A nanobody against a glycosyltransferase 2-like domain-containing protein

Our target was a glycosyltransferase 2-like domain-containing protein, possibly just one domain of it. The site comprised an acidic, proline-rich loop, the strand following it, and the region around the end of a nearby helix.

The target sequence: MRRVVRAPWELLKGAFGWLVLFELRNKVLLAPSALRLRRFESAEVRRLAPATAALPTALVATVIATHRRPDALRAAVRSALAQTVRDQVVIVVDDGAGLPELPDDPRLFAVSLARNTAVAGVVRNVGIRLTRSRYVAFLDDDNLWEPDHLERALAVLDSPGGPDGIYTALRRVLPDGTERDTLSVSFDRHRAARESFLDTNAFVARRTDTLHFSRLRRTPKVLPREDWELVHRYSRAHEVRHIPQATVRYLVNPGSYYTTWSG

The starting nanobody, 119 residues long: QVQLVESGGGLVQAGGSLRLSCAASGSIFNINSMGWYRQAPGKQRELVAAIFRSGSTDYADSVKGRFTISRDNAKNTVYLQMNSLKPGDTAVYYCNLRKNTARAMENYWGQGTQVTVSS

Predicted complex (target, then binder):
């Protein structure tokens, strides 16, 4: 009888969740820059708060981080403004490049950071901290929402016994417009410790003290990503539920955030 | 530090025409857009038409084909030509200017001009 022997390391990775172990390492290695970025983030929130003083309280705030992608940003902003849910504010946070021409809508607000941070988490946190909605949603500046994205999210979140956060399914599409695949994975904490299956474009959550992104400056090679870290940490304190309908178009292209954000 | 002066509102019979004007003065650099919003009693303010720095335009579906926005860059003035007016077009019309500063996008509003369309 032949016996398959696994290396002890493989058993440890299965037991502890490799993404959790990698993130612990990232926190240690990147701590000094994360502290500097936290201080910068707080200073920018204070500096920008007067520019958003007229920002209304809404049911949901949509945070869109951007850097030097004006055409994609305009399409993303239009998809957010076109939601069937009208009780929304949309805040664009530019990572130090300057604001481009944007659609004309009374729910749309835009601010620019004093410099390029190259850290999407910090940029998104400024948007979170400048808004005062019950719910927060996130959209990348190169992706699109279907018109019913917020409607489907809020139907679950804002119901009796509803969860604190949801994520929908998303379709990944190629530059020629063809669908590559659909990401639709039920929530499982054990799986979450070992793999990433959620994207912030699909995530909508109740505003709590835990709803913030990591300030770690992650290069493209550093795993796990800020999306995973937010939802993994949020899910320890709050209920997160999957909505299996695809309401996000994720555009797979070379101009994505990770290829052009670093300035 | 941006001032918007509106003119051209009034009373008109259904099917008639009006032309609204909005002259902008002050610190009018880096304009994102200028445009017109309207607010009827008991309703929220809605976009009617906008003209962007690029020259492109946007219209509410309810006015498309009847209203035309235009801009005179020499006078920093936008116009709204309103044709085939309907009683449903009755509202206070506000001029809006949005500009991008180094810090944020800023909004400026006129005081509004009444448009009343009688049946």
């Amino acid at each position: 009888m032949r016996r398959v022997v696994r290396a002890p390391w493989e058993l440890l990775k299965g037991a502890f969740g490799w993404l959790v172990l990698f993130e612990l390492r990232n926190k240690v290695l990147l701590a000094p820059s994360a502290l500097r970025l936290r201080r910068f983030e707080s200073a920018e929130v204070r500096r920008l708060a007067p520019a958003t003083a007229a920002l209304p309280t809404a049911l949901v705030a949509t945070v869109i981080a951007t850097h030097r992608r004006p055409d994609a940003l305009r399409a993303a902003v239009r998809s957010a403004l076109a939601q069937t849910v009208r009780d929304q504010v949309v805040i664009v946070v530019d990572d130090g490049a300057g604001l481009p021409e944007l659609p004309d809508d009374p729910r749309l607000f835009a601010v620019s950071l004093a410099r390029n941070t190259a850290v999407a988490g910090v940029v998104r946190n400024v948007g979170i901290r400048l808004t005062r909605s019950r719910y927060v949603a996130f959209l990348d500046d190169d992706n699109l929402w279907e018109p019913d994205h917020l409607e489907r999210a809020l139907a679950v979140l804002d119901s009796p016994g509803g969860p604190d956060g949801i994520y929908t399914a998303l379709r990944r599409v190629l530059p020629d417009g063809t669908e590559r695949d659909t990401l639709s994975v039920s929530f499982d904490r054990h799986r979450a410790a070992r793999e990433s299956f959620l994207d912030t474009n699909a995530f909508v959550a109740r505003r709590t003290d835990t709803l913030h992104f990591s300030r770690l400056r992650r290069t493209p090679k550093v795993l796990p990503r800020e999306d995973w870290e937010l939802v993994h940490r949020y899910s320890r304190a709050h209920e997160v539920r999957h909505i299996p309908q695809a309401t996000v178009r994720y555009l797979v292209n070379p101009g994505s955030y990770y290829t052009t954000w670093s300035g | 530090q941006v001032q918007l002066v509106e003119s051209g509102g009034g009373l008109v019979q259904a099917g008639g025409s009006l032309r609204l004007s909005c002259a902008a003065s002050g610190s009018i650099f880096n304009i994102n857009s200028m445009g017109w919003y309207r607010q009827a009693p008991g309703k929220q303010r809605e976009l009617v038409a906008a003209i962007f720095r690029s020259g492109s335009t946007d219209y509410a579906d309810s006015v498309k084909g009847r209203f035309t926005i235009s801009r005179d860059n020499a006078k920093n003035t936008v116009y709204l030509q309103m044709n085939s007016l309907k009683p449903g077009d009755t509202a206070v019309y506000y001029c809006n200017l949005r500009k991008n500063t180094a810090r944020a996008m800023e909004n400026y509003w006129g005081q509004g001009t009444q448009v009343t369309v009688s049946s």

Nothing was measured at the bench; structures and outcomes alike were computed. Numbering runs sequentially along each chain, without an antibody scheme.

Initially, the nanobody's S33, Y37, A50, F52 and R98 gathered around target D104 in the loop, while CDR3 paired its backbone with target A110 and S112 in the strand. A script made substitutions in the best design so far, which I'll call the parent sequence.

There was reason to expect that S54Y, in CDR2, made binding much weaker. The serine had only grazed target E101, and with tyrosine the nanobody could not be placed reliably. The ring may have been hard to accommodate, but so faint a contact explained little.

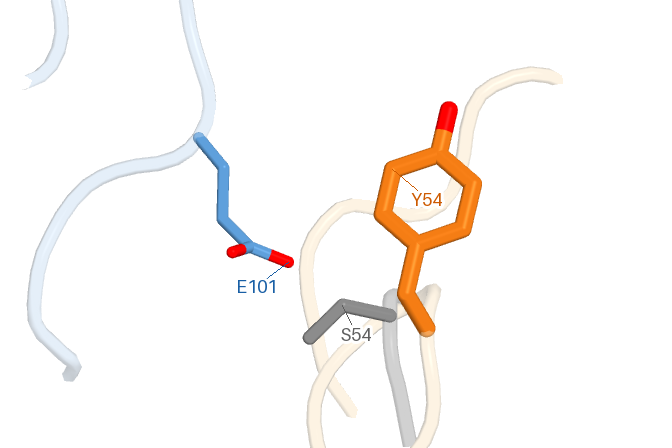
S54Y is overlaid on the earlier pose near target E101, with the old side chain gray, the new one orange and target residues blue. The close-ups each come from a single predicted structure, whose polar contacts are dashed; the text goes by what most predictions agree on, which may be fewer bonds.

The F52N mutant was predicted to bind far less avidly than the parent sequence. This CDR2 phenylalanine had rested against target E101, P103 and D104, and asparagine left the binding mode uncertain. A small polar amide probably could not replace that broad nonpolar face.

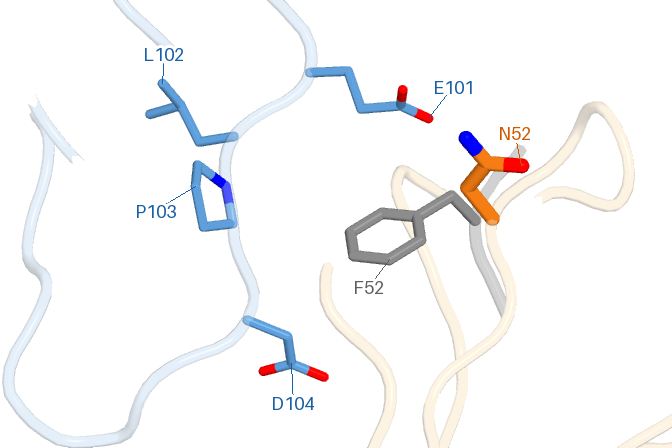
F52N is overlaid on the earlier pose beside target E101, L102, P103 and D104.

For R103S, in CDR3, the computed verdict was stabilizing for binding. Serine gave up the arginine's contact with target L48 but kept the main-chain hydrogen bond to target S112, and the nanobody shifted. Its Y37 now met target P56, its L47 met target P106, and its F52 reached target D105. Meanwhile its N32 let go of target E101 and L102, and its S33 lost a hydrogen bond to target D104. Removing the long side chain perhaps let the whole interface settle differently. This design became the parent sequence.

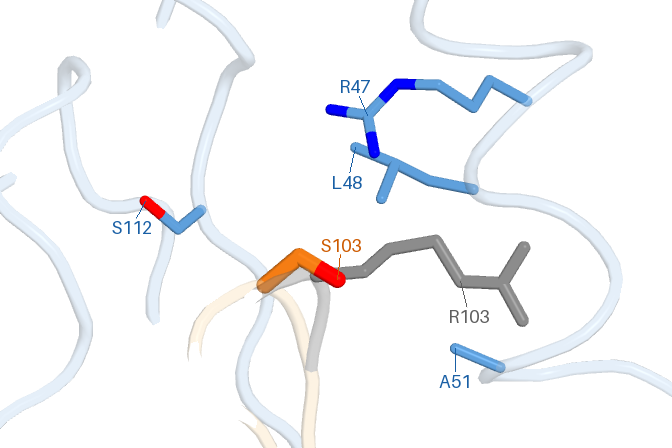
R103S is shown with target R47, L48, A51 and S112.

Modelled in complex with the target, the CDR2 variant R53Y/D58N seemed a weaker binder. Nanobody R53 had brushed target E101, whereas tyrosine found no lasting partner. At position 58, asparagine stayed against target P106 and removed a negative charge near target D105. That might sound helpful, but elsewhere nanobody R98 lost its packing with target F109, and nanobody N107 and W109 came off target L55. Neither substitution could be blamed alone, and neither was kept.

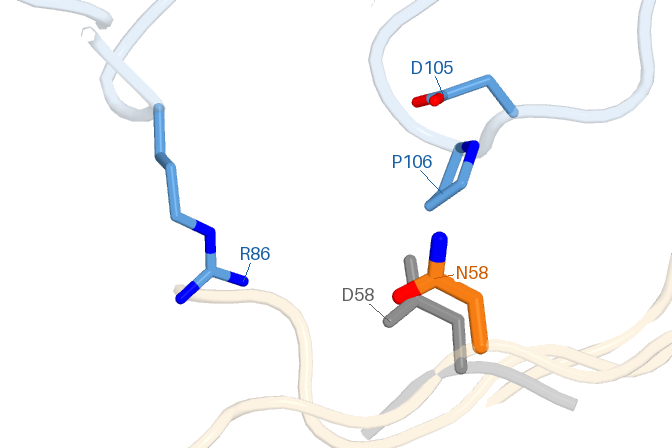
D58N is shown with target R86, D105 and P106.

Evaluating T101V/S103Y, in CDR3, suggested much poorer predicted binding. Nanobody T101 had skimmed target L99, and nanobody S103 had paired with the backbone of target S112. The variant gave no trustworthy arrangement. Renewed bulk at 103 may have disturbed the fit, although the valine could also have contributed.

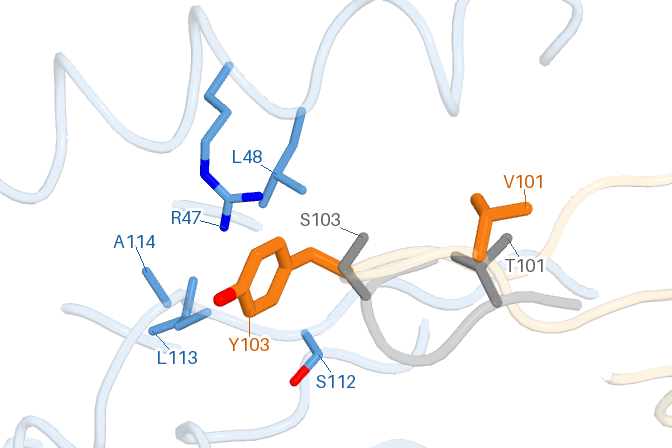
T101V/S103Y is shown with target R47, L48, S112, L113 and A114.

Once D58G was made, the predicted interaction remained about as strong as in the parent sequence. Glycine removed both the contact with target P106 and the like charge near target D105. Perhaps loss and relief cancelled, or perhaps neither mattered much. The parent sequence kept its aspartate.

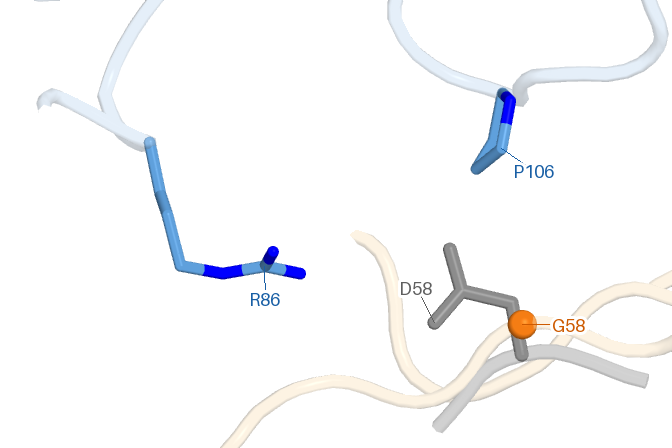
D58G is shown with target R86 and P106.

We had reason to expect far weaker binding from F52N/A102T. In the shifted pose, nanobody F52 had covered target D104, D105 and P106, while A102 in CDR3 lay at the fringe of target G98, L99 and S112. No dependable complex emerged. Since F52N had fared similarly alone in the starting design, losing the ring was the likelier cause.

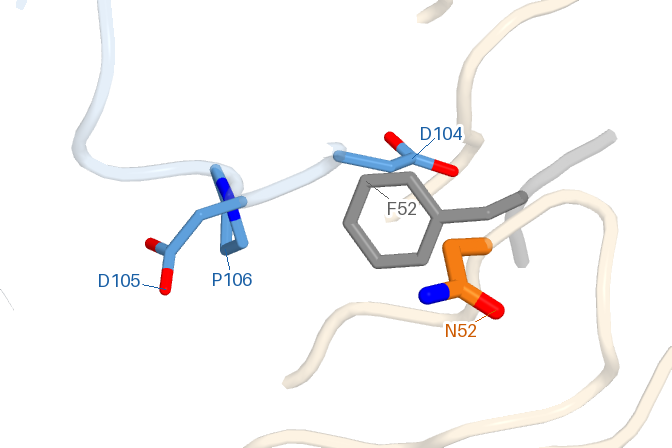
F52N is shown with target D104, D105 and P106.

The F52Y/R98Y mutant was expected to bind much less tightly than the parent sequence. R98, in CDR3, had hydrogen-bonded to the backbone of target D105, P106 and L108 and leaned on target F109. Arginine can donate to several carbonyls at once, which tyrosine cannot match. But the nanobody's ring at 52 also gained a hydroxyl beside the target loop, and the variant's placement was uncertain, so the effects could not be separated.

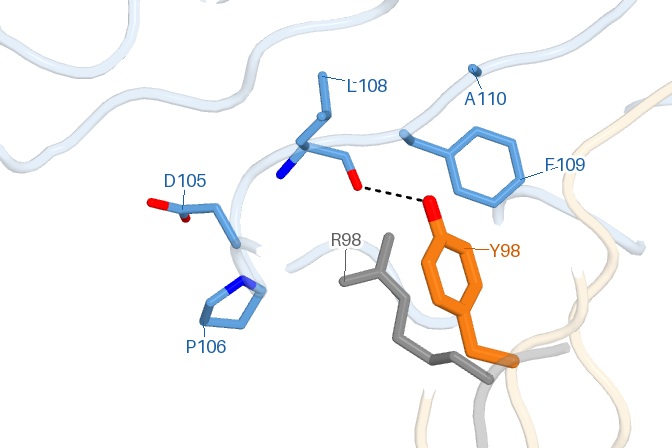
R98Y is shown with target D105, P106, L108, F109 and A110.

The prediction for N32Y, in CDR1, was that it stabilized binding. Asparagine had made only glancing contact with target D104. Tyrosine lay against that residue and hydrogen-bonded to the backbone of target P103 and D105. Its longer reach apparently outweighed the packing lost between nanobody M105 and target L102 and F109, and between nanobody N107 and target L55. N32Y joined R103S in the parent sequence.

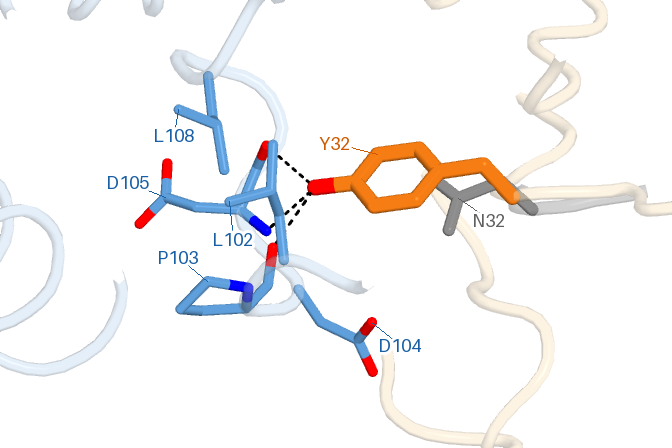
N32Y is shown with target L102, P103, D104, D105 and L108.

In its modelled complex, the F52V variant appeared to be a far weaker binder. Valine still touched target D104, D105 and P106, and nanobody M105 even regained target F109. However, nanobody Q44 lost its hold on target P56 and T57, and nanobody S56 lost its hydrogen bond to target D104. Being nonpolar was apparently not enough at 52, where the ring's size and flatness probably helped seat the nanobody.

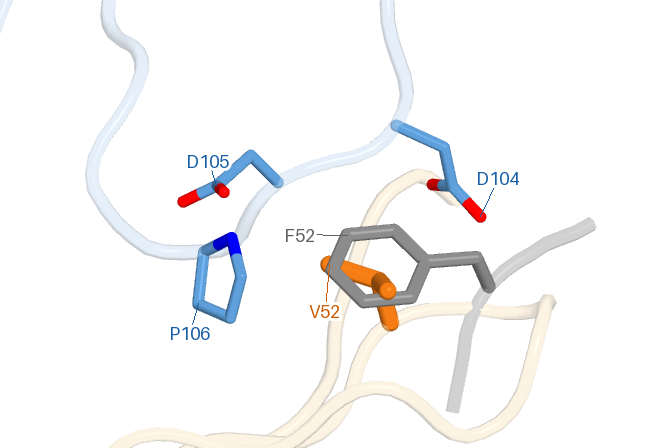
F52V is shown with target D104, D105 and P106.

The calculation for F29S/S33L, in CDR1, suggested better binding. Nanobody position 29 had no persistent contact with the target before or after. Serine 33 had none either, but leucine reached target P106, whose ring suits a nonpolar neighbor. Nanobody Y32, A104 and M105 gained packing with target P103, V111 and L102, respectively, while nanobody A102 lost a main-chain hydrogen bond to target L99. Leucine offered the more visible explanation, but neither substitution was tested alone. Both entered the parent sequence.

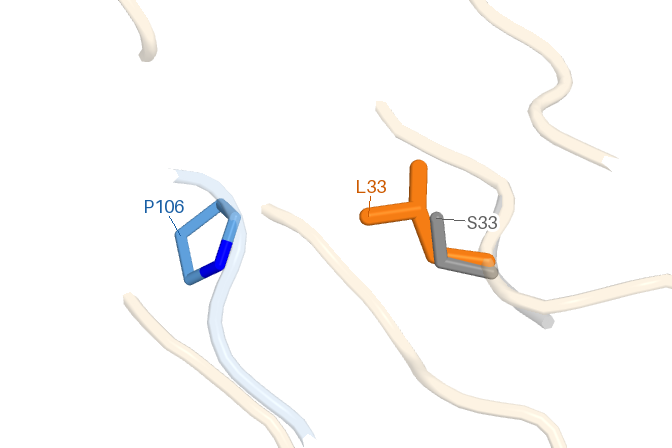
S33L is shown with target P106.

With S56Y/S103G in place, the modelled interaction was severely undermined. S56, in CDR2, had hydrogen-bonded to target D104, and nanobody S103 had paired with target S112. The variant could not be positioned with confidence. Tyrosine may have crowded the loop, or glycine may have made the CDR3 backbone too flexible.

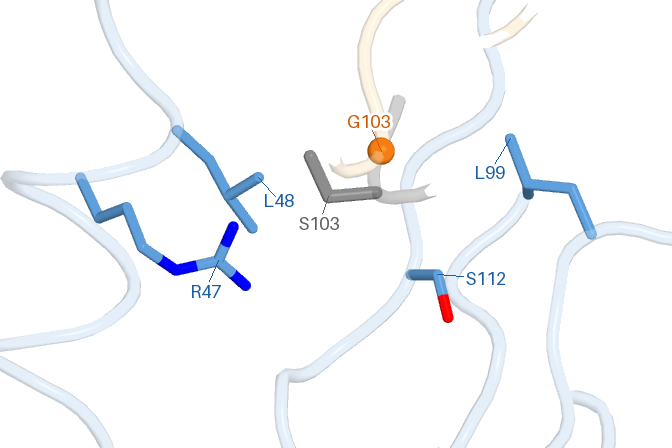
S103G is shown with target R47, L48, L99 and S112.

There were grounds to expect that Y32D weakened binding. Tyrosine's packing against target P103 and D104 disappeared, along with its hydrogen bonds to the loop backbone. Aspartate instead put a negative charge near target D104, where it was probably repelled. Nanobody L33 also left target P106, and nanobody R98 lost its hydrogen bond to that proline and its contact with target F109. The parent sequence retained tyrosine.

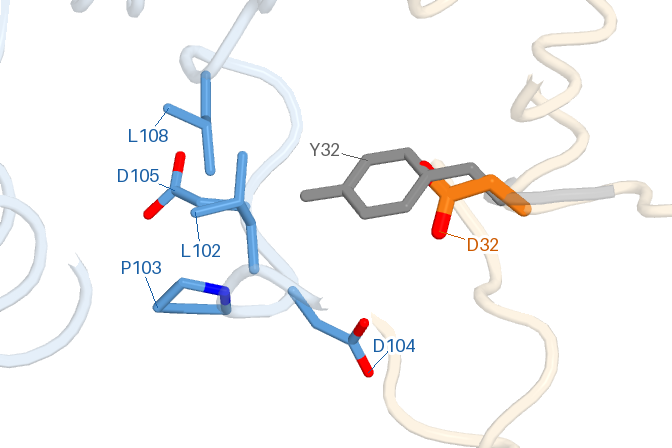
Y32D is shown with target L102, P103, D104, D105 and L108.

The CDR3 mutant S103T/M105Q was predicted to bind far less avidly than the parent sequence. Threonine preserved the backbone pairing with target S112, and glutamine preserved that with target A110, even adding a hydrogen bond there. But methionine's packing among target L102, L108, F109 and A110 was gone, and nanobody Y32 and A104 lost packing with target P103 and V111, respectively. A polar amide plausibly suited this greasy patch poorly, though threonine's share remained unknown.

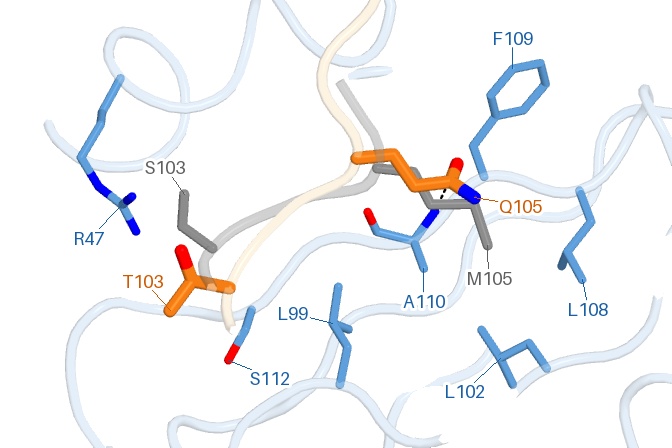
S103T/M105Q is shown with target L102, L108, F109, A110 and S112, among others.

The best design overall carried F29S/N32Y/S33L/R103S. It was predicted to bind far better than the starting nanobody, through a confidently modelled interface.

Its sequence: QVQLVESGGGLVQAGGSLRLSCAASGSISNIYLMGWYRQAPGKQRELVAAIFRSGSTDYADSVKGRFTISRDNAKNTVYLQMNSLKPGDTAVYYCNLRKNTASAMENYWGQGTQVTVSS

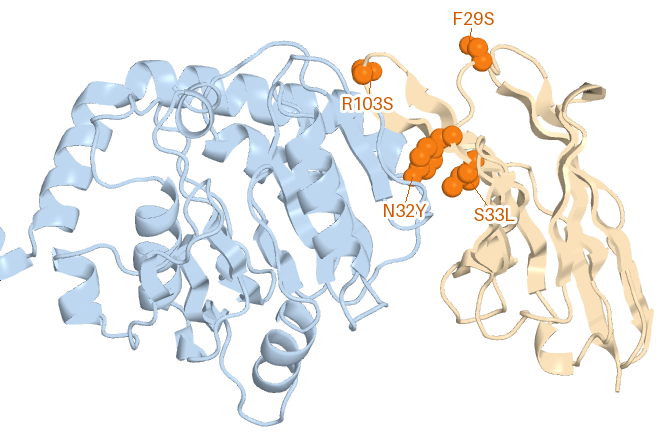
The final complex is shown with the target pale blue, the nanobody pale orange and the side chains that differ from the start as orange spheres.

So what did this target want from a binder? Around its loop from P103 to P106, the predictions favored a nanobody with phenylalanine at 52 for broad packing and tyrosine at 32 to reach the backbone. Leucine at 33, introduced together with serine at 29, added nonpolar contact. Nanobody S54 and S56 hydrogen-bonded to target D104, and nanobody R98 held the backbone where loop became strand.

Along that strand, the favored design paired backbones through a small serine at 103 and a methionine at 105, which also covered the hydrophobic patch. The nanobody's Y37, Q44, N107 and W109 extended the interface onto the target stretch from A51 to T57, while its side chain at 58 appeared dispensable.

The predictions argued against asparagine or valine at nanobody position 52, aspartate at 32, tyrosine at 54 and arginine at 103. Less certainly, because the substitutions came in pairs, they also discouraged replacing R98, adding bulk at 56, putting tyrosine or glycine at 103, and making 105 polar.